# Minibinder mutations against alpha-acetolactate decarboxylase

The target was an alpha-acetolactate decarboxylase from Alphaproteobacteria, possibly just one domain of it. The binding site combined an exposed strand edge, lined with charged side chains, and neighboring loops with hydrophobic patches.

Target sequence: MTRPMLWRALMLLLFAAASAPAPAAEVYQISTISSLLAGGYDGDTTVGELLRHGSLGLGTFNGVDGEMMLLDGKVYRGTVDGRAHLVASSELTPFAVVVAWQPQGSAQVAAGQSLEQLEAALDALPYSPSRILAARVDGRFESIAIRSEPKQQPPYRSLAEVIKAQQVVHTLDAVDGTLIGFRFPAAAKSVNVRGWHFHFLTADRRRGGHVLGLTTGQGAALLQEVSDLRIRFPAQGPAASAGEDEIRAVERAR

Starting 92-residue binder: DDDDDDDDDDELEKEFRKKFSKEQYKKFQKLLKELAKNVKVDKDEEPNEIRLDLKNIEPFSEYLDEMEKNGIKITLLELLKFFKFYARKKNK

The two are predicted to dock like this:
């Protein structure tokens, strides 16, 4: 281990400790996961408006036109070919979650963990399970499976049907990048994905999507605990909402 | 009597009341009253936004589960819209 690597690791730990913040950040969310899954693909909120509420987030775009990674105040679309592209501020979103990113804690990420093991390790940290936990994990990934889907056209099918029929999965090997994650508590199951939901963006920002599985290399997690949620609901929404079984099917479909 | 806003509010309430049994609607009203004590409604807030402490969201989720078990179709968005209507009346 060289002095530059040790110095960078120390600086990350010191930065995370020094950034212990003032209170009461909110997560800002467009619509609900249950409304999205039931075919609510036409939102009226711009990416520009979303960016006013934070610099770390995830979601999708109108017509479920790819996967959103909101990172460092920029928004990327993960497309079906596994690539990621910067998105204009005028683009519309039907569902997204963002936080005013002010990490309050950190944890090391061990190499060789599956997605489920990483989730368990994050859940073991001393944060309340009844709150939202936002995470940014930077590191090496020995493998990572990401998915995206093509833009839908009216009349819309349920997202479970879209994913079953049209998702495209790419497995990336030995890449550096950033996981963007939110864990919602069980009580919020119709609002957002219960448990962890991750999107991924490579370090060069050229590939990304929704995470289906992974094997970690070494990395570091930065974490922010949030107790408040602001929901913006679109003027138009579906009459019915999806249940938790449908949400889980979409989240973990392979 | 009151203006057009009162007429629209009465129709929305009548429509919503018809979805539930009398007892289900009373439980819903109690939920709304309890949440109104703890939820701030800013008069300059966007009409299509709501801010919740996460400890206050569980009763909404539980109510939605109960309605689904009884075969009553209501979305979280409909519930939250009605809550904002209720909170606006409470604030007068």
């Amino acid at each position: 281990m060289t002095r530059p690597m040790l110095w960078r690791a120390l600086m990350l730990l010191l930065f995370a400790a020094a950034s212990a913040p003032a209170p009461a950040a909110e997560v800002y969310q467009i619509s609900t996961i249950s409304s999205l899954l039931a075919g609510g693909y036409d939102g009226d909120t711009t990416v520009g408006e979303l960016l006013r509420h934070g610099s770390l987030g995830l979601g999708t775009f109108n017509g479920v036109d790819g996967e959103m990674m909101l990172l460092d105040g920029k928004v990327y679309r993960g497309t079906v070919d596994g690539r990621a592209h910067l998105v204009a501020s005028s683009e519309l979103t039907p569902f997204a979650v963002v936080v005013a990113w002010q990490p309050q804690g950190s944890a090391q990420v061990a190499a060789g963990q599956s997605l489920e093991q990483l989730e368990a390790a994050l859940d073991a940290l001393p944060y309340s399970p009844s709150r939202i936990l936002a995470a940014r994990v930077d590191g090496r990934f020995e493998s990572i499976a990401i998915r995206s889907e093509p833009k839908q056209q009216p009349p819309y099918r349920s997202l479970a049907e879209v994913i079953k029929a049209q998702q495209v999965v790419h497995t990336l090997d030995a890449v550096d990048g950033t996981l963007i994650g939110f864990r919602f508590p069980a009580a919020a199951k119709s609002v957002n994905v219960r448990g962890w939901h991750f999107h991924f963006l490579t370090a060069d920002r050229r590939r990304g999507g929704h995470v289906l599985g992974l094997t970690t290399g070494q990395g570091a997690a930065l974490l922010q605990e949030v107790s408040d949620l602001r929901i913006r609901f679109p003027a138009q929404g579906p009459a019915a909402s999806a249940g938790e079984d449908e949400i889980r099917a979409v989240e973990r479909a392979r | 009597d009151d203006d057009d806003d009162d007429d629209d509010d009465d129709e929305l309430e009548k429509e919503f009341r018809k979805k539930f049994s009398k007892e289900q609607y009373k439980k819903f009203q109690k939920l709304l009253k309890e949440l109104a004590k703890n939820v701030k409604v800013d008069k300059d807030e966007e009409p299509n936004e709501i801010r919740l402490d996460l400890k206050n969201i569980e009763p909404f989720s539980e109510y939605l589960d109960e309605m689904e078990k009884n075969g009553i179709k209501i979305t979280l968005l409909e519930l939250l819209k009605f809550f904002k209507f209720y909170a606006r009346k409470k604030n007068k």

All structures were computed, and binding effects were judged by a model's interface score, with nothing measured.

Initially, binder residues 48–54 ran along target residues 227–233, paired through backbone hydrogen bonds. The binder's third helix lay against the target's A187–V191 loop, and its fourth reached target T32 and F233. Each variant was compared with the baseline, meaning the best design up to that point. Mutations always refer to the binder.

## The paired strand and the loop before helix 4

L52->K was predicted to be severely damaging. L52 had made a backbone hydrogen bond with target L229, and with lysine the model found no reliable binding arrangement. Lysine can make the same backbone bond, so the likely problem was a charge in a place suited to a hydrophobic side chain.

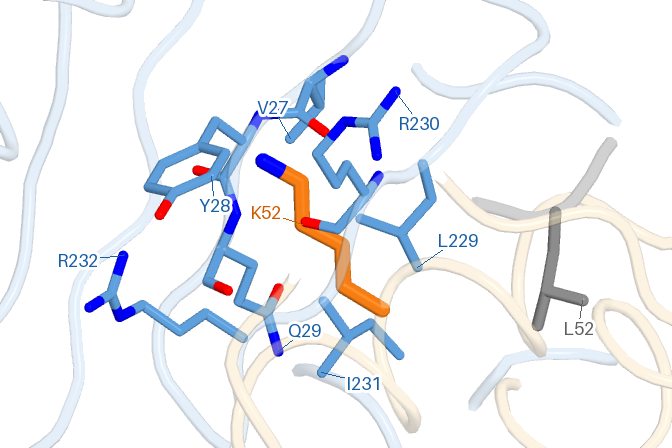
L52->K overlaid on the baseline pose near target L229 and I231, with the old side chain gray, the new one orange and target residues blue. Only one of the repeated predictions is pictured each time, with dashes for its possible hydrogen bonds; some don't hold up in repeat predictions, and the text doesn't count them.

The combination E49->K, R51->I, T75->S and L76->V was far inferior by the score and could not be docked convincingly. E49 had formed salt bridges with target R230 and R232, and R51 with target E26 and D228. T75 had rested on target A240 and S241, and L76 on target T32, S190 and V191. Reversing one charge and removing another plausibly spoiled the electrostatic match, though no single mutation could be blamed.

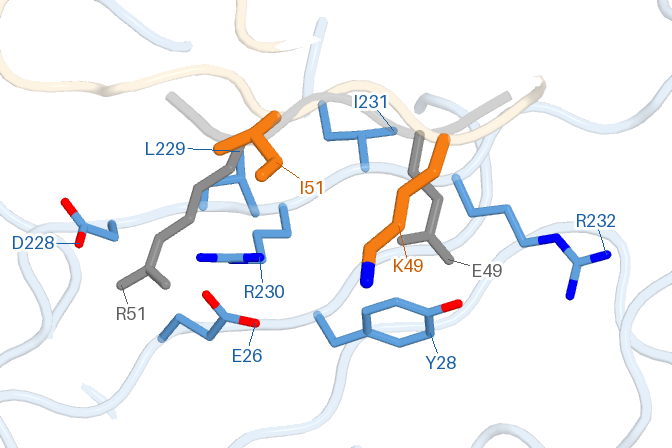
E49->K and R51->I with target E26, D228, R230 and R232.

On its own, T75->S was expected to enhance affinity, and it entered the baseline. Without threonine's methyl group, the residue only grazed target A239–S241, while binder L77 gained contact with target P234. The smaller side chain may have let the loops settle together better. Evidently this mutation alone did not account for the previous result.

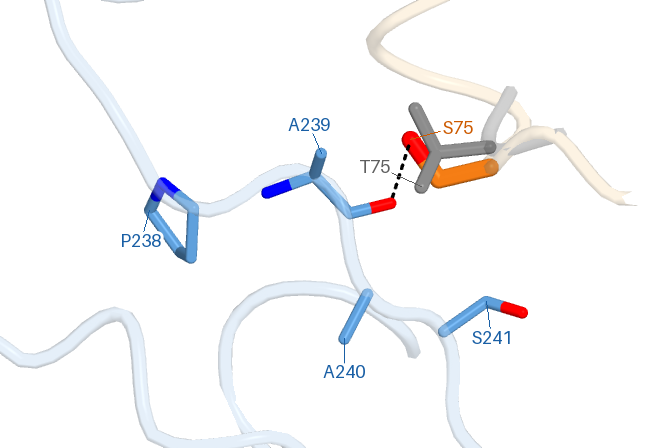
T75->S beside target P238–S241.

A variant with R51->K, L52->I, L54->M and L80->V was superior by the score, and all four were carried forward. K51 kept the salt bridges with target E26 and D228, and no longer sat close to the like charge of target R230 in this pose. I52 preserved the backbone bond to target L229. M54 kept its backbone bond and its packing on target I132 and S227, trading target R131 for P185, D228 and L229, a surface that flexible methionine may fit well.

V80 packed against target F233, which L80 had scarcely reached. The pose also shifted, bringing binder F60 onto target V191 and F233 and taking binder L76 off target S190 and V191. The gain belonged to the set as a whole.

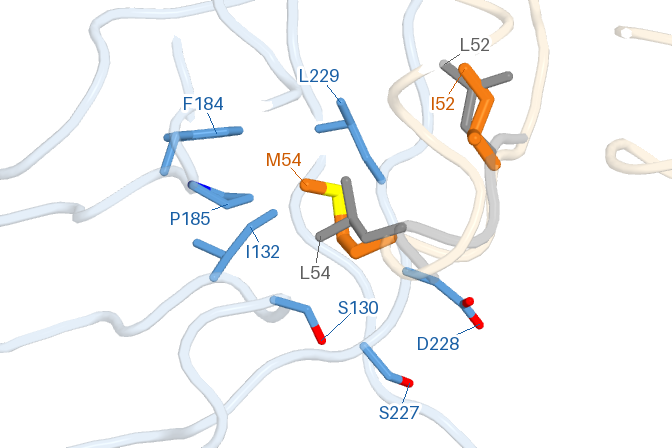
L54->M and L52->I with target I132, P185 and S227–L229.

## Helical contacts and outlying positions

Together, I50->V, D53->Q, L64->E and E68->K were expected to reduce affinity, so the baseline stayed. V50 retained isoleucine's backbone bond to target I231 and its packing on target F233. Q53 removed a negative charge near target D228, and E64 made a hydrogen bond to target S34 where leucine had made only faint contacts. However, K68 lost glutamate's hold on target A240 and S241, and binder I74 lost its backbone bond to target A239. A looser grip on that target loop may have outweighed the gains.

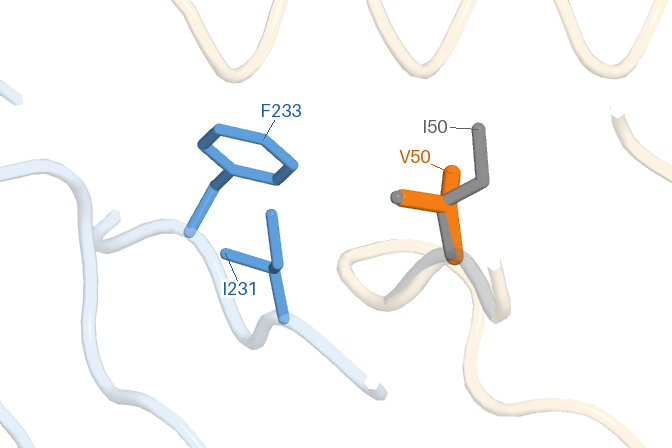
I50->V next to target I231 and F233.

E45->L came out inferior by the score. E45 had no persistent contact in this baseline, whereas leucine packed on target R230, and binder L76 lost contact with target T32. An acid probably suited the arginine-rich surroundings better, even without a steady salt bridge.

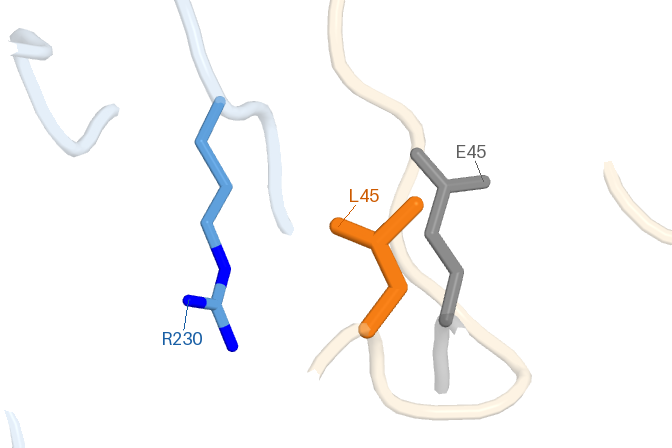
E45->L near target R230.

K19->L, in the first helix, was also predicted to be damaging. Neither side chain held a contact with the target. Binder L76 lost its contacts with target T32 and G237, and binder D65 its packing on target S241, but the contacts did not reveal how the mutation caused this.

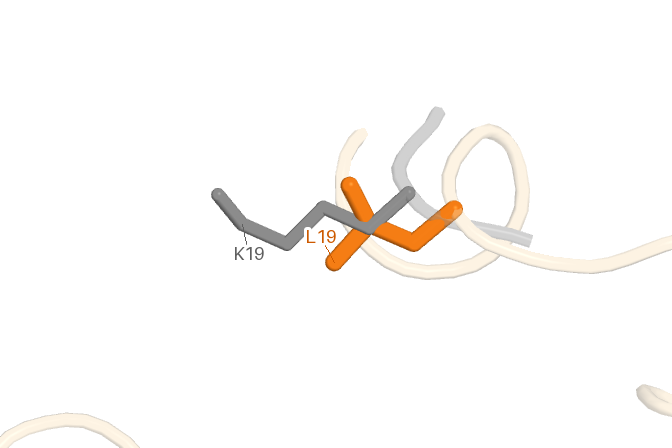
K19->L with the earlier binder overlaid on the new pose and no target residue close enough to draw.

## The strand's hydrophobic and charged faces

Combining I50->H, I52->M, E58->M and L79->I was expected to reduce affinity sharply, and no dependable pose emerged. I50 and I52 had paired with target I231 and L229, while E58 had packed on target A187 and L79 on target A239. Polar histidine at a position that had packed against target F233 was a reasonable suspect, but it was never tested alone.

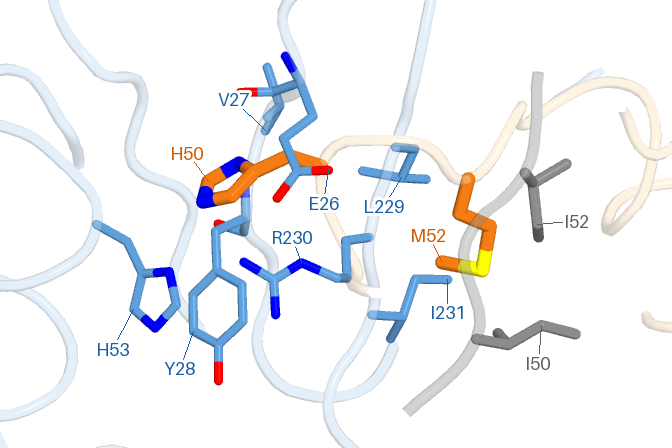
I50->H and I52->M overlaid on the baseline pose near target Y28 and L229–I231.

E49->V was predicted to be tolerated, with essentially no change, and was not adopted. Valine gave up the hydrogen bond to target Y28 and the salt bridges with target R230 and R232, but still packed against both arginines. Binder E46 picked up a salt bridge with target R232. That compensation, along with valine's preference for strands, may explain why E49's charge was dispensable here.

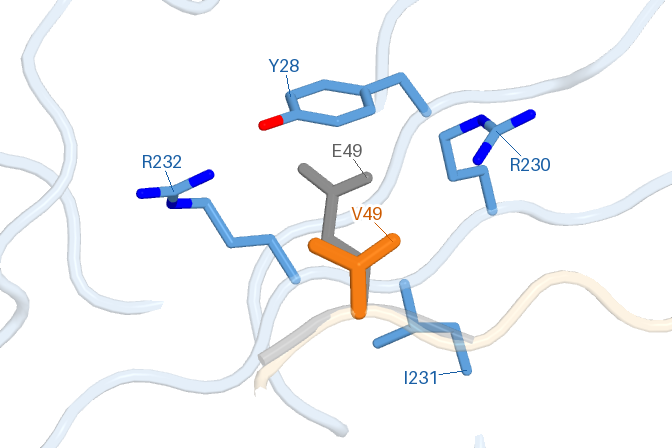
E49->V with target Y28, R230 and R232.

The set N48->Y, E49->Q, K55->W and L79->D scored as far inferior, leaving the binder's placement uncertain. N48 had made a backbone bond with target F233, E49 had engaged the target arginines, K55 had brushed target S130, and L79 had packed on target A239. Since valine was tolerated at 49, losing that charge seemed an incomplete explanation. The two bulky aromatics, or an aspartate at a packing position, could have contributed.

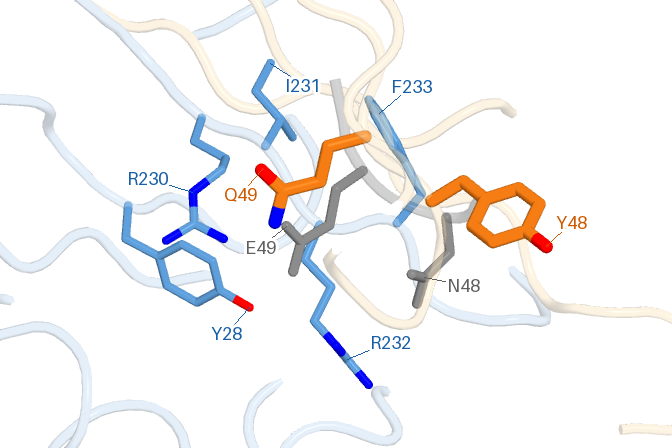
E49->Q and N48->Y overlaid on the baseline pose near target Y28 and R230–F233.

I50->L was predicted to be advantageous and became part of the baseline. Leucine made the same backbone bond to target I231 and still packed on target F233, while binder S61 gained packing on target K189. The local contacts did not explain the improvement, although moving the side chain's branch point may have refined the fit.

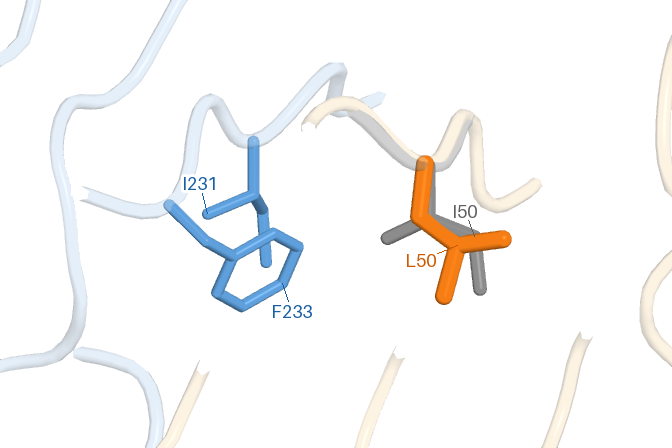
I50->L against target I231 and F233.

With N48->D, the score was about level, so asparagine stayed. Aspartate kept the backbone bond to target F233 and added a salt bridge with target R232, but binder S61 lost its hydrogen bond and packing with target K189. These changes may have canceled out, and exposed salt bridges often contribute little.

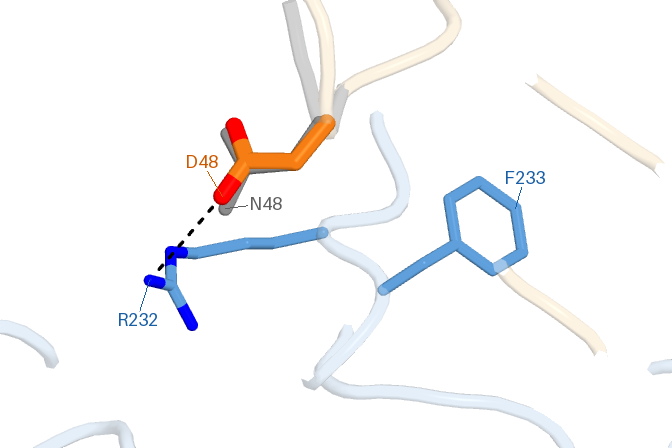
N48->D beside target R232 and F233.

The variant carrying E45->R, E49->D, K51->Y and D53->N was inferior by the score. R45 lost the salt bridge that E45 made with target R230 in this baseline. The shorter D49 still paired with both target arginines but no longer reached target Y28. Y51 exchanged salt bridges with target E26 and D228 for a hydrogen bond to target R230, and N53 replaced a like-charge approach to target D228 with a hydrogen bond. Poorer charge matching at 45 and 51 was a plausible cause, though neither mutation was isolated.

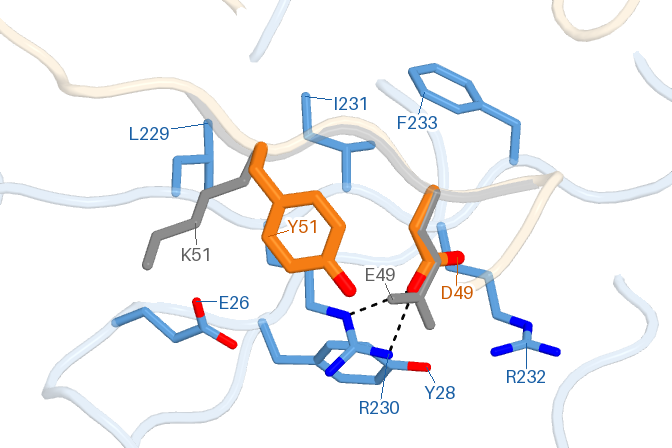
E49->D and K51->Y with target E26, Y28, R230 and R232.

## Helix 3 and the loop leading into the strand

The model expected L64->S to reduce affinity. Leucine had packed on target S190, whereas serine made only glancing contact with target S34 and S190. Binder S61 also lost its contacts with target K189, and binder D65 its hydrogen bond to target S190. Leucine's bulk probably helped seat the helix against this loop.

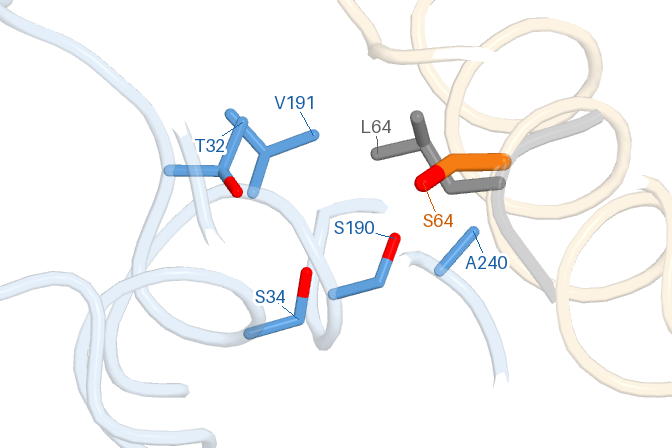
L64->S among target T32, S34, S190 and V191.

D42->E was predicted to be neutral and was not kept. Aspartate had no lasting contact, and the longer glutamate reached target R230 to form a salt bridge. Meanwhile, binder K51 lost its bridge with target E26, so one ion pair appeared to replace another.

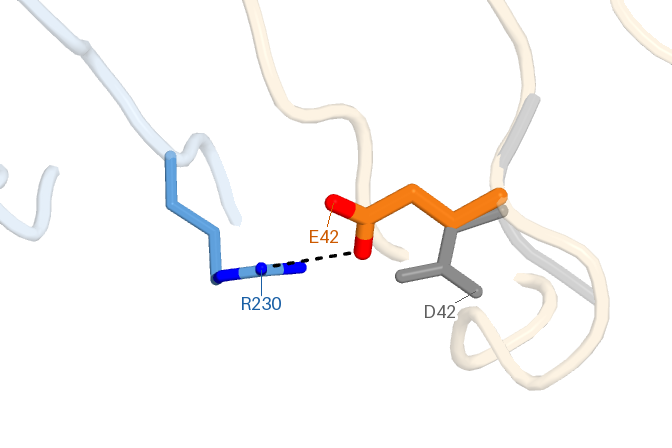
D42->E near target R230.

## What this target wants from a binder

The best design was the I50->L variant, which also carried R51->K, L52->I, L54->M, T75->S and L80->V. It was far superior to the start by the score, with a confidently predicted interface.

Final sequence: DDDDDDDDDDELEKEFRKKFSKEQYKKFQKLLKELAKNVKVDKDEEPNELKIDMKNIEPFSEYLDEMEKNGIKISLLELVKFFKFYARKKNK

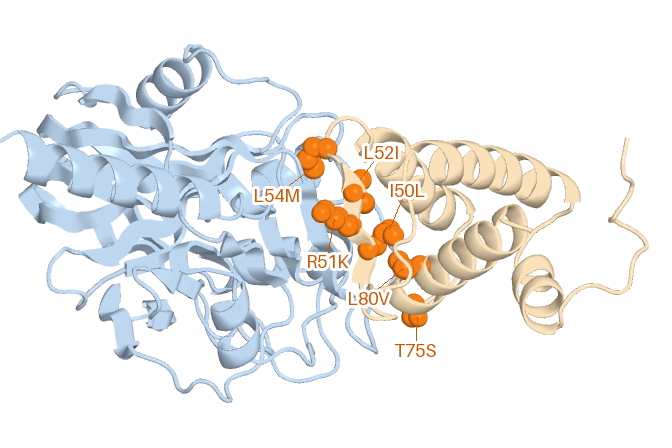
The final complex, with the target pale blue, the binder pale orange and side chains that differ from the start as orange spheres.

The predictions favored a strand paired with target S227–F233 through the backbones of binder positions 48, 50, 52 and 54. Hydrophobic side chains suited the last three: leucine at 50, and isoleucine at 52 and methionine at 54 as part of a group. Target F233 was a packing center for binder L50, F60, L76, L77 and V80.

On the charged face, the best designs kept a positive residue at 51 for target E26 and D228, and glutamate at 45 near target R230. Position 49 accepted glutamate or valine, and new salt bridges from 42 or 48 brought no predicted gain.

Along the target loops, the predictions favored leucine at 64 and a small serine at 75, with binder I57, S61 and D65 holding target A187–V191, and binder E68 and I74 holding target A239–S241. They argued against lysine at 52, serine at 64 and leucine at 19 or 45. On weaker evidence from combined mutations, they also discouraged histidine at 50 and positive charges facing the target's arginines.